# Mutating a nanobody against the IreB family regulatory phosphoprotein

The starting design is a nanobody that lies across two helical stretches of an IreB family regulatory phosphoprotein from Bacillota. All structures and binding effects described here come from computation, and none has been measured in a laboratory.

Target sequence: MPSSPNETRRFPLVRDQLRAAAIRRSFQLAYEALREKGYEPIDQLIGYLMSGDPAYVTSHRGARSAMRQFARDELIEELLRYYFEGEA

Starting nanobody: QVQLVETGGGLVQPGGSLRLSCTASGFSLKDYILTWYRQAPGKQRELVAVIYPGGDSTNYTDSVRGRFTISRDNTKNMVYLQMNSLKPEDTAVYYCNVFGNSSWGQGTQVTVSS

Modelled complex:
């Protein structure tokens, strides 16, 4: 809990490099599988991340299962780290 | 119910080899990223090996890279860890799992000692 009403809450982050790499690999699989099925992959991935509805990700090549192995906040964390920190 | 049963642990001398097995029940491993973890006494459980679905691509922590090999047999619903060139620091209880599963098996003890 925050120590005062105006203090920014800390989000506790735990990062493992092998887990992060697995998340990145799952994004790549989902992107490729969606493209092969004729979808716009970024649109569908945004749909999944914003809604939590796995139907936005194709079951083709196991992409849906791979993305569902991780909580959406873990997926978003890895995207943010990749954008700001590169591969870490 | 998802259950993971690890076997194949034992006592080995430094430089020796051991093959761990993990049988999954209650779900098919085919489309999942499979993992091996280890936990030494007094330490946090650490992820040491990952195998991806499909093409059997793998990844490892630096401390085991080149010595350990993770593999899978989807027809038997099993994952394996071949451990070569074992060192005393590899002594731990070894667990298999899949990402997203908070339930753990009993693990299998590996002890590397002369």
């Amino acid at each position: 809990m925050p120590s005062s009403p105006n203090e920014t809450r800390r989000f506790p982050l735990v990062r493992d490099q092998l887990r992060a790499a697995a998340i990145r690999r799952s994004f790549q699989l989902a992107y490729e599988a969606l493209r092969e099925k004729g979808y716009e992959p970024i649109d569908q991935l945004i749909g999944y991340l914003m809604s939590g509805d796995p139907a936005y990700v194709t079951s083709h090549r196991g992409a849906r299962s791979a993305m569902r192995q991780f909580a959406r906040d873990e997926l978003i964390e890895e995207l943010l780290r990749y954008y700001f920190e590169g591969e870490a | 119910q998802v259950q993971l049963v690890e076997t194949g642990g034992g006592l080995v001398q430094p430089g020796g080899s051991l093959r761990l097995s993990c049988t999954a029940s209650g779900f098919s491993l085919k489309d999942y990223i499979l993992t091996w973890y280890r936990q030494a006494p007094g330490k946090q459980r650490e992820l040491v090996a990952v195998i991806y679905p499909g093409g059997d691509s793998t990844n490892y922590t630096d401390s085991v890279r080149g010595r350990f090999t993770i593999s899978r047999d989807n027809t038997k619903n099993m994952v394996y860890l071949q451990m070569n060139s074992l060192k005393p620091e590899d002594t731990a209880v070894y667990y298999c799992n899949v990402f997203g599963n908070s339930s753990w098996g009993q693990g299998t003890q590996v002890t590397v000692s002369s």

Residues are numbered sequentially along each chain, not by an antibody scheme. Along one target helix, the nanobody's CDR2 residues V50, Y52, S57 and N59 cover L18, A22 and R25, while framework residue L47 meets the target's D16, L18 and R19. CDR1 and CDR3 gather around the target's Q69, and the nanobody's F99 spans both stretches. Each design is compared with the parent sequence, meaning the best one so far.

## I33L+F99Y

The nanobody's I33 rests against the target's Q69 and F70, and F99 touches those residues as well as R19 and A22. Both hydrogen-bond to Q69 through their backbones.

The design scores far below the parent sequence, and the model cannot place it reliably. Shifting a branch and adding a hydroxyl are modest changes, so this pocket may be a tight fit, though either mutation could be responsible.

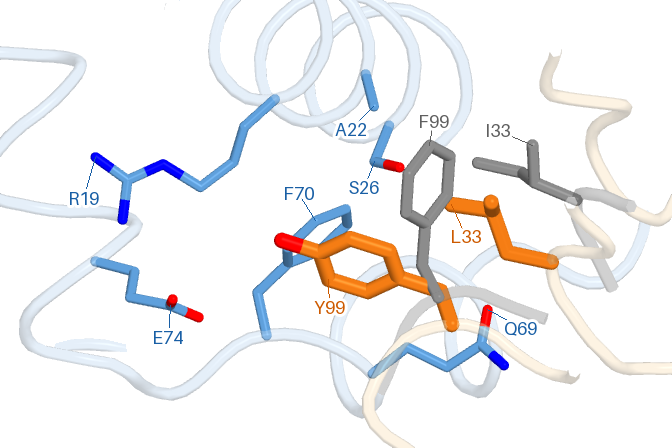
I33L+F99Y near the target's R19, A22, Q69 and F70, with old side chains gray, new ones orange and target residues blue. These views use one predicted model apiece and draw its polar contacts as dashes; some don't hold up in repeat predictions, and the text doesn't count them.

## L29F+L34V+V50Y

Neither L29 nor L34 of the nanobody keeps steady contact with the target. V50 touches the target's L18.

The modelled interface improves, and this becomes the parent sequence. Y50 reaches the target's L18 and A22 and hydrogen-bonds to the A22 backbone. The nanobody's Y52 gains hydrogen bonds to the backbone of A22 and S26, and I33 picks up the target's A66. Alanine leaves a helix surface exposed, which plausibly suits a large ring with a polar tip. F29 and V34 stay off the interface but could contribute by shaping CDR1.

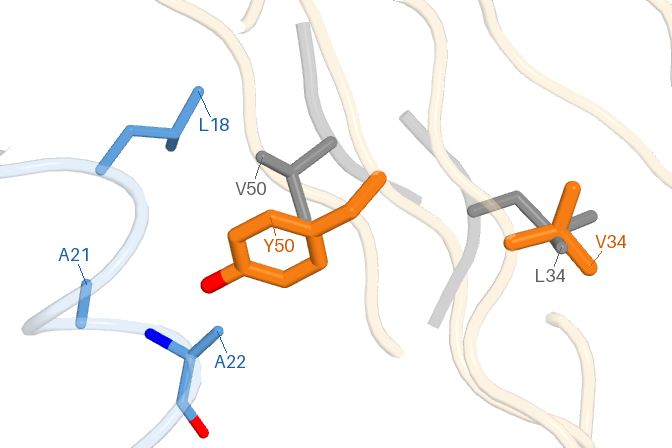
V50Y and L34V, with the target's L18, A21 and A22.

## Y52F

The nanobody's Y52 now lies against the target's R25, S26 and L29, with hydrogen bonds to S26 and the A22 backbone. Phenylalanine keeps the ring and removes the hydroxyl.

By the model, this design is more likely to bind, so it is carried forward. F52 loses the hydrogen bonds but contacts A22, R25, S26 and L29 on the target, and the nanobody's D31 settles against G62. A buried hydroxyl must give up its water, and here the bonds it made may not have repaid that cost.

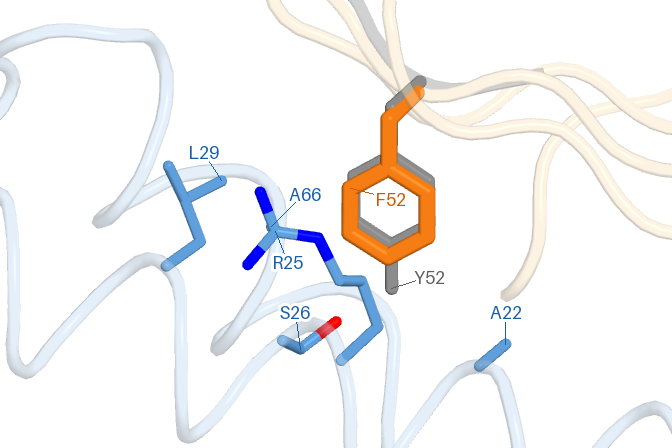
Y52F beside the target's A22, R25, S26 and L29.

## Y32L+P53D+F99T

The nanobody's Y32 leans on the target's S65 and Q69, P53 grazes R61 and G62, and F99 bridges the helices.

This combination is predicted to be very harmful, leaving no dependable binding mode. Threonine is probably too small to replace the bridging ring, although the new charge at 53 or the leucine at 32 could also matter.

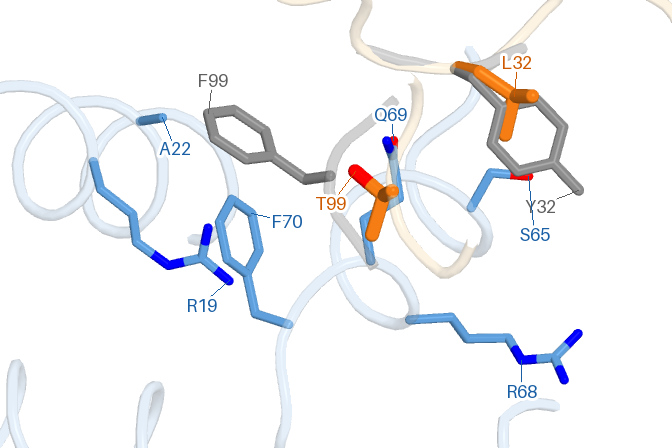
F99T and Y32L laid onto the parent's pose, near the target's R19, A22, S65, Q69 and F70.

## Y32T+F52M

Two of the nanobody's rings are replaced: Y32, against the target's S65 and Q69, and F52, against A22, R25, S26 and L29.

The design ranks better and takes over as the parent sequence. T32 only brushes its old neighbors, and M52 keeps just R25. However, the nanobody's D31 gains a backbone hydrogen bond to the target's S65, while Y50 now touches A21 and moves its hydrogen bond from the A22 backbone to that of A21. Slimmer side chains may let the loops seat more comfortably, but neither mutation can be credited alone.

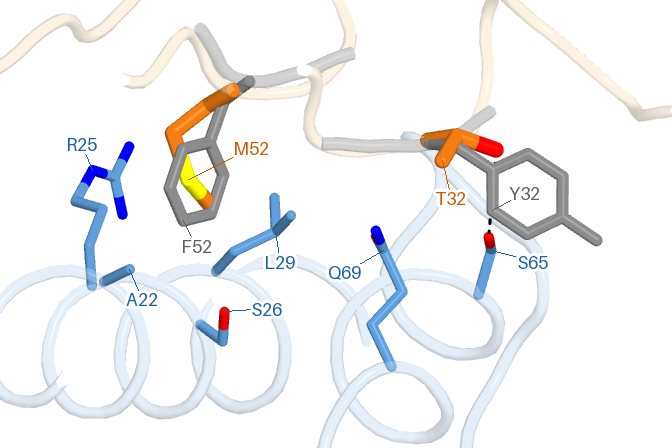
Y32T+F52M, with the target's A22, R25, S26, L29, S65 and Q69.

## D31E+Y50V+F99H

The nanobody's D31 meets the target's G62 and S65, Y50 covers L18, A21 and A22, and F99 sits between R19, A22, Q69 and F70.

The design ranks far worse, with no trustworthy placement. Valine cannot match tyrosine's reach, and histidine puts a polar ring in a largely nonpolar spot. Their effects cannot be separated from that of the longer acid at 31.

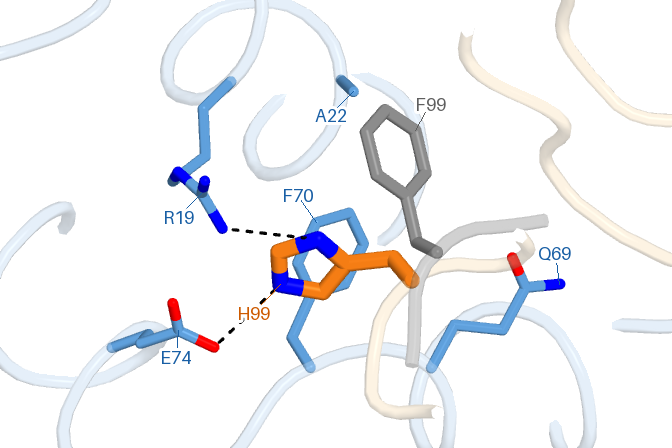
F99H among the target's R19, A22, Q69 and F70.

## D31H+M52I

On the nanobody, D31 touches the target's G62 and hydrogen-bonds to S65 through its backbone. M52 lies along the target's R25.

Binding becomes much less likely by the model, which settles on no clear arrangement. Histidine may crowd the approach to G62, or isoleucine's branch near the backbone may fit poorly where methionine could bend.

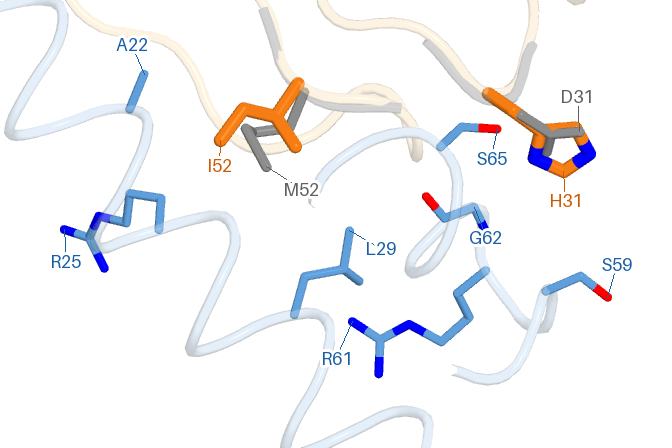
D31H+M52I near the target's R25, G62 and S65.

## Y50L+S57G+F99N

The nanobody's Y50 hydrogen-bonds to the target's A21 backbone, S57 touches and hydrogen-bonds to R25, and F99 reaches from R19 to F70.

These mutations score far below the parent sequence, and the complex is no longer well defined. Two rings and both hydroxyls disappear together, probably stripping too much from the interface.

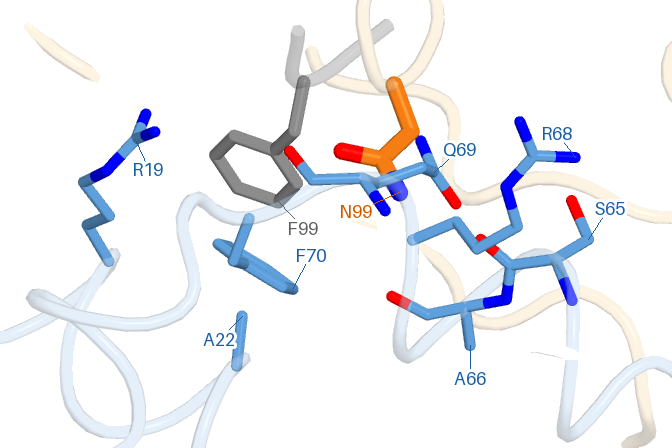
F99N laid onto the parent's pose, with the target's R19, A22, Q69 and F70.

## D31A+I33L+F99L

The nanobody's D31 sits by the target's G62 and S65, I33 contacts A66, Q69 and F70, and F99 shares the last two.

The prediction is strongly unfavorable, with no reliable fit. Both leucines are hydrophobic, which hints that shape matters too, although losing the aspartate could also explain the result.

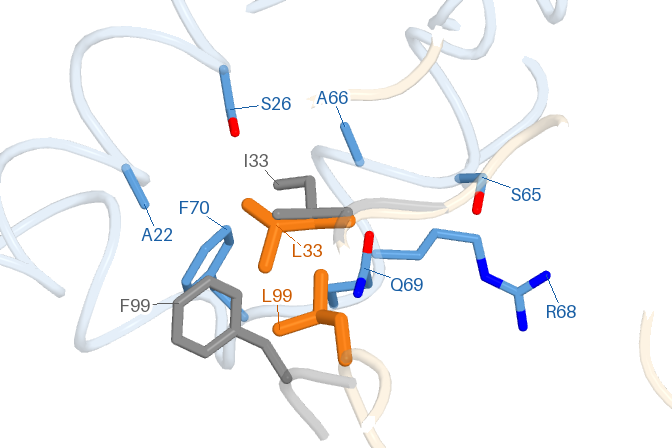
I33L and F99L laid onto the parent's pose, near the target's A22, A66, Q69 and F70.

## I33T+V98T+F99N

I33 and F99 of the nanobody flank the target's Q69 and F70, while V98 just skims Q69.

The design ranks much worse, and its position on the target is uncertain. All of the replacements are polar, and probably ill suited to covering a phenylalanine such as the target's F70.

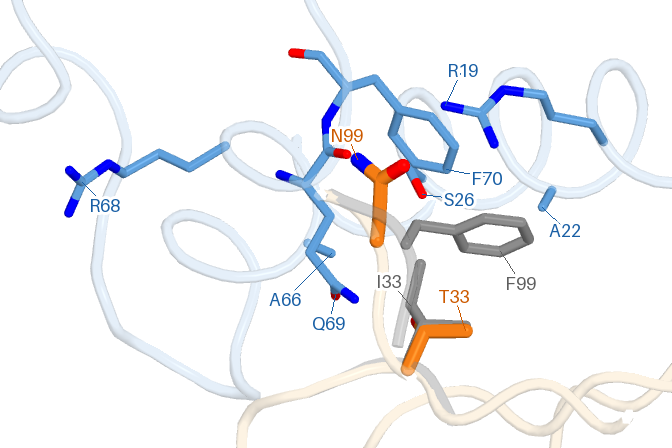
F99N and I33T laid onto the parent's pose, with the target's A22, A66, Q69 and F70.

## N59M

The nanobody's N59 rests against the target's L18, and methionine offers that leucine a more hydrophobic neighbor.

The modelled interface deteriorates sharply. M59 still touches L18 and the nanobody's Y50 regains its hydrogen bond to the A22 backbone, but L47 loses the target's R19 and S57 lies less closely along R25. The longer side chain may nudge the nanobody aside, though these small shifts do not explain so large a drop.

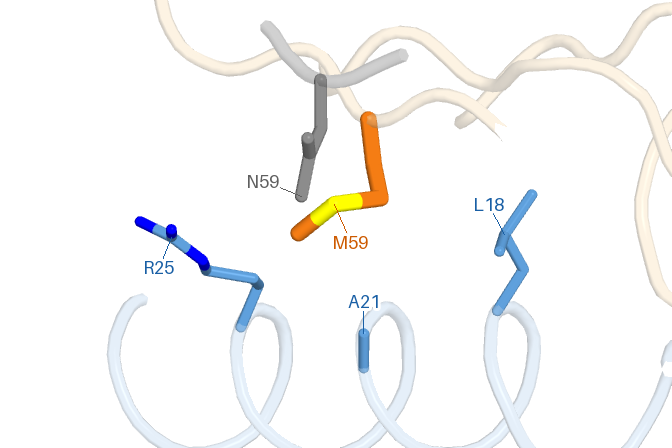
N59M beside the target's L18, A21 and R25.

## G100W

In the parent sequence, the nanobody's G100 makes only glancing contact with the target's Q69.

Tryptophan here is predicted to be very harmful. W100 does lie against Q69, but neighboring F99 loses its backbone hydrogen bond to that residue, and the nanobody's P53 loses contact with the target's L29. Glycine may allow a backbone shape or close approach that a bulky residue prevents.

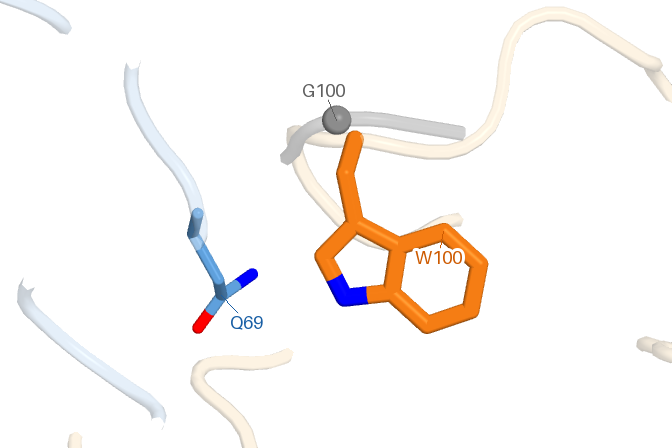
G100W next to the target's Q69.

## I33L+Y50R

The nanobody's I33 nestles against the target's A66, Q69 and F70, and Y50 lies over L18, A21 and A22.

The pair scores far below the parent sequence and yields no convincing complex. Arginine brings positive charge to a nonpolar patch between the target's R19 and R25, a plausible mismatch. I33L is also suspect, having appeared only in designs that rank far worse.

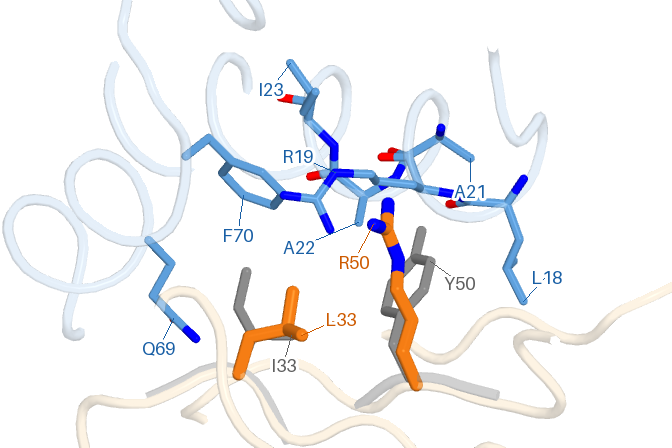
I33L+Y50R laid onto the parent's pose, with the target's L18, R19, A21, A22, Q69 and F70.

## I33Q+Y50T+F99T

Together, the nanobody's I33, Y50 and F99 cover the target's L18, A22, A66, F70 and their neighbors.

The model finds this design much less likely to bind and cannot position it with confidence. Glutamine and threonine probably provide too little nonpolar surface for these residues.

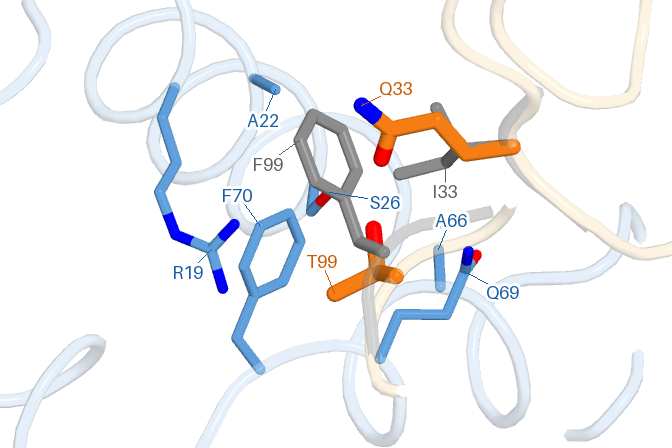
F99T and I33Q laid onto the parent's pose, near the target's R19, A22, A66, Q69 and F70.

## Y50V+M52Y

The nanobody's Y50 spans the target's L18, A21 and A22, and M52 touches R25. These mutations restore the starting residues at both positions.

The design ranks far worse. V50 reaches only L18, while Y52 contacts A22 and R25. The nanobody's T32 and T61 gain contact with the target's Q69 and L18, respectively, but D31 loses G62 and S65, and I33 loses A66. This suggests that the pair at 50 and 52 also influences how CDR1 sits.

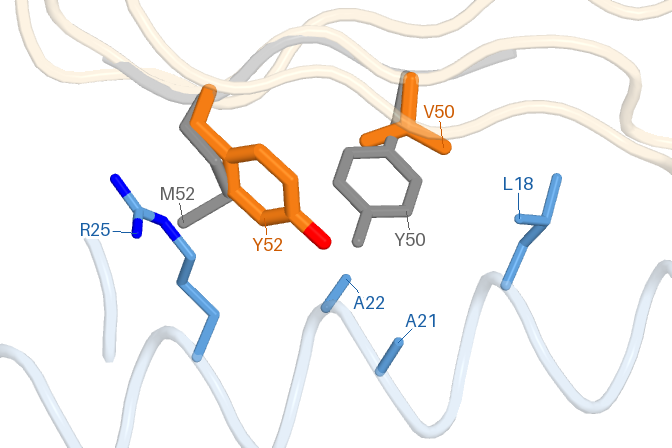
Y50V+M52Y with the old binder laid onto the new pose, beside the target's L18, A21, A22 and R25.

## D31L+P53I+V98I

The nanobody's D31 adjoins the target's G62 and S65, P53 touches the target's L29, and V98 lightly brushes Q69.

This set is predicted to be highly harmful, and no clear docking geometry emerges. Extra hydrophobic bulk may crowd the site, or losing proline may reshape CDR2; the cause is unresolved.

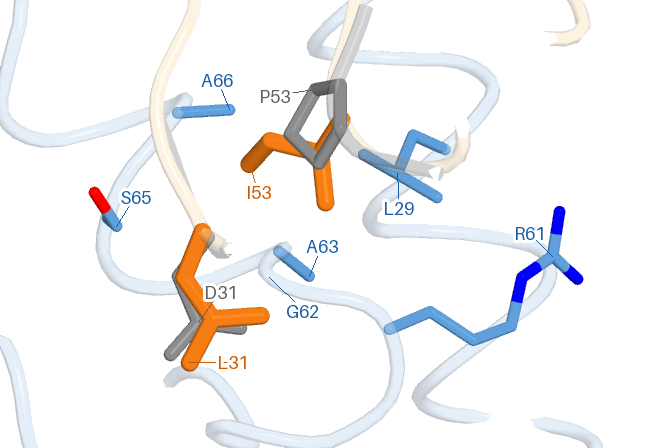
D31L and P53I laid onto the parent's pose, with the target's L29, G62 and S65.

## F99S

Only the nanobody's F99 changes here. It contacts the target's R19, A22, Q69 and F70, with a backbone hydrogen bond to Q69.

The design scores far below the parent sequence and has no reliable placement. Serine could in principle make the same backbone bond, so the loss points to the ring that joins the two helical stretches.

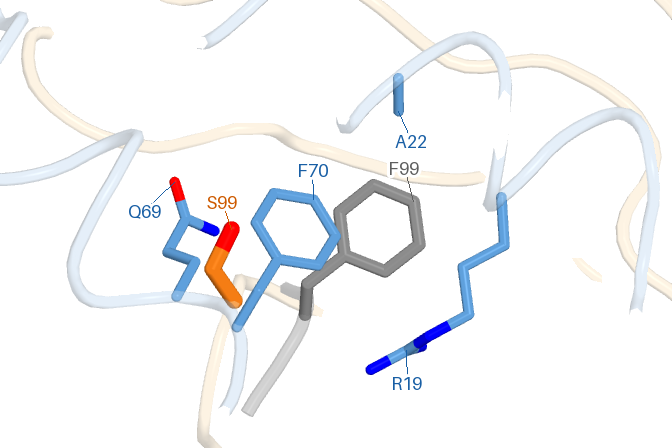
F99S laid onto the parent's pose, among the target's R19, A22, Q69 and F70.

## The resulting sequence and what the target wants

The best design is the one produced by Y32T+F52M, which differs from the start by L29F+Y32T+L34V+V50Y+Y52M. It ranks far better than the starting nanobody, and its modelled interface is confident.

Final nanobody: QVQLVETGGGLVQPGGSLRLSCTASGFSFKDTIVTWYRQAPGKQRELVAYIMPGGDSTNYTDSVRGRFTISRDNTKNMVYLQMNSLKPEDTAVYYCNVFGNSSWGQGTQVTVSS

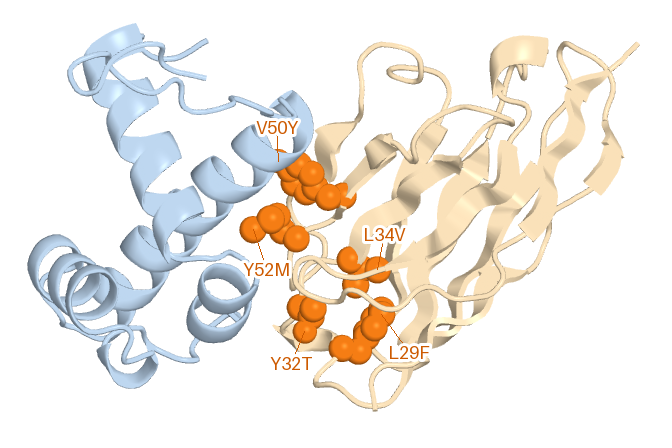
The final complex, with the target pale blue, the nanobody pale orange and side chains that differ from the start as orange spheres.

The predictions favor a nanobody with phenylalanine at 99, bridging the target's R19 and A22 to Q69 and F70. Every design that replaces it ranks far worse, though only serine is tested alone. They also favor isoleucine at 33 against the target's A66, Q69 and F70, and tyrosine at 50 over L18, A21 and A22, with the caveat that both positions change only alongside others.

At 52, the model prefers a nonpolar side chain along the target's R25: phenylalanine beats tyrosine, and flexible methionine does better still when paired with a small threonine at 32. The favored design also keeps D31 by the target's S65, S57 hydrogen-bonded to R25, and L47 and N59 against L18.

The predictions argue against small or polar replacements at the nanobody's 33 and 99, methionine at 59 and tryptophan at 100. Added bulk or hydrophobicity alone is not rewarded. The favored side chains fit the target's nonpolar patches while leaving the CDR1 and CDR3 backbones free to hydrogen-bond to the target's S65 and Q69.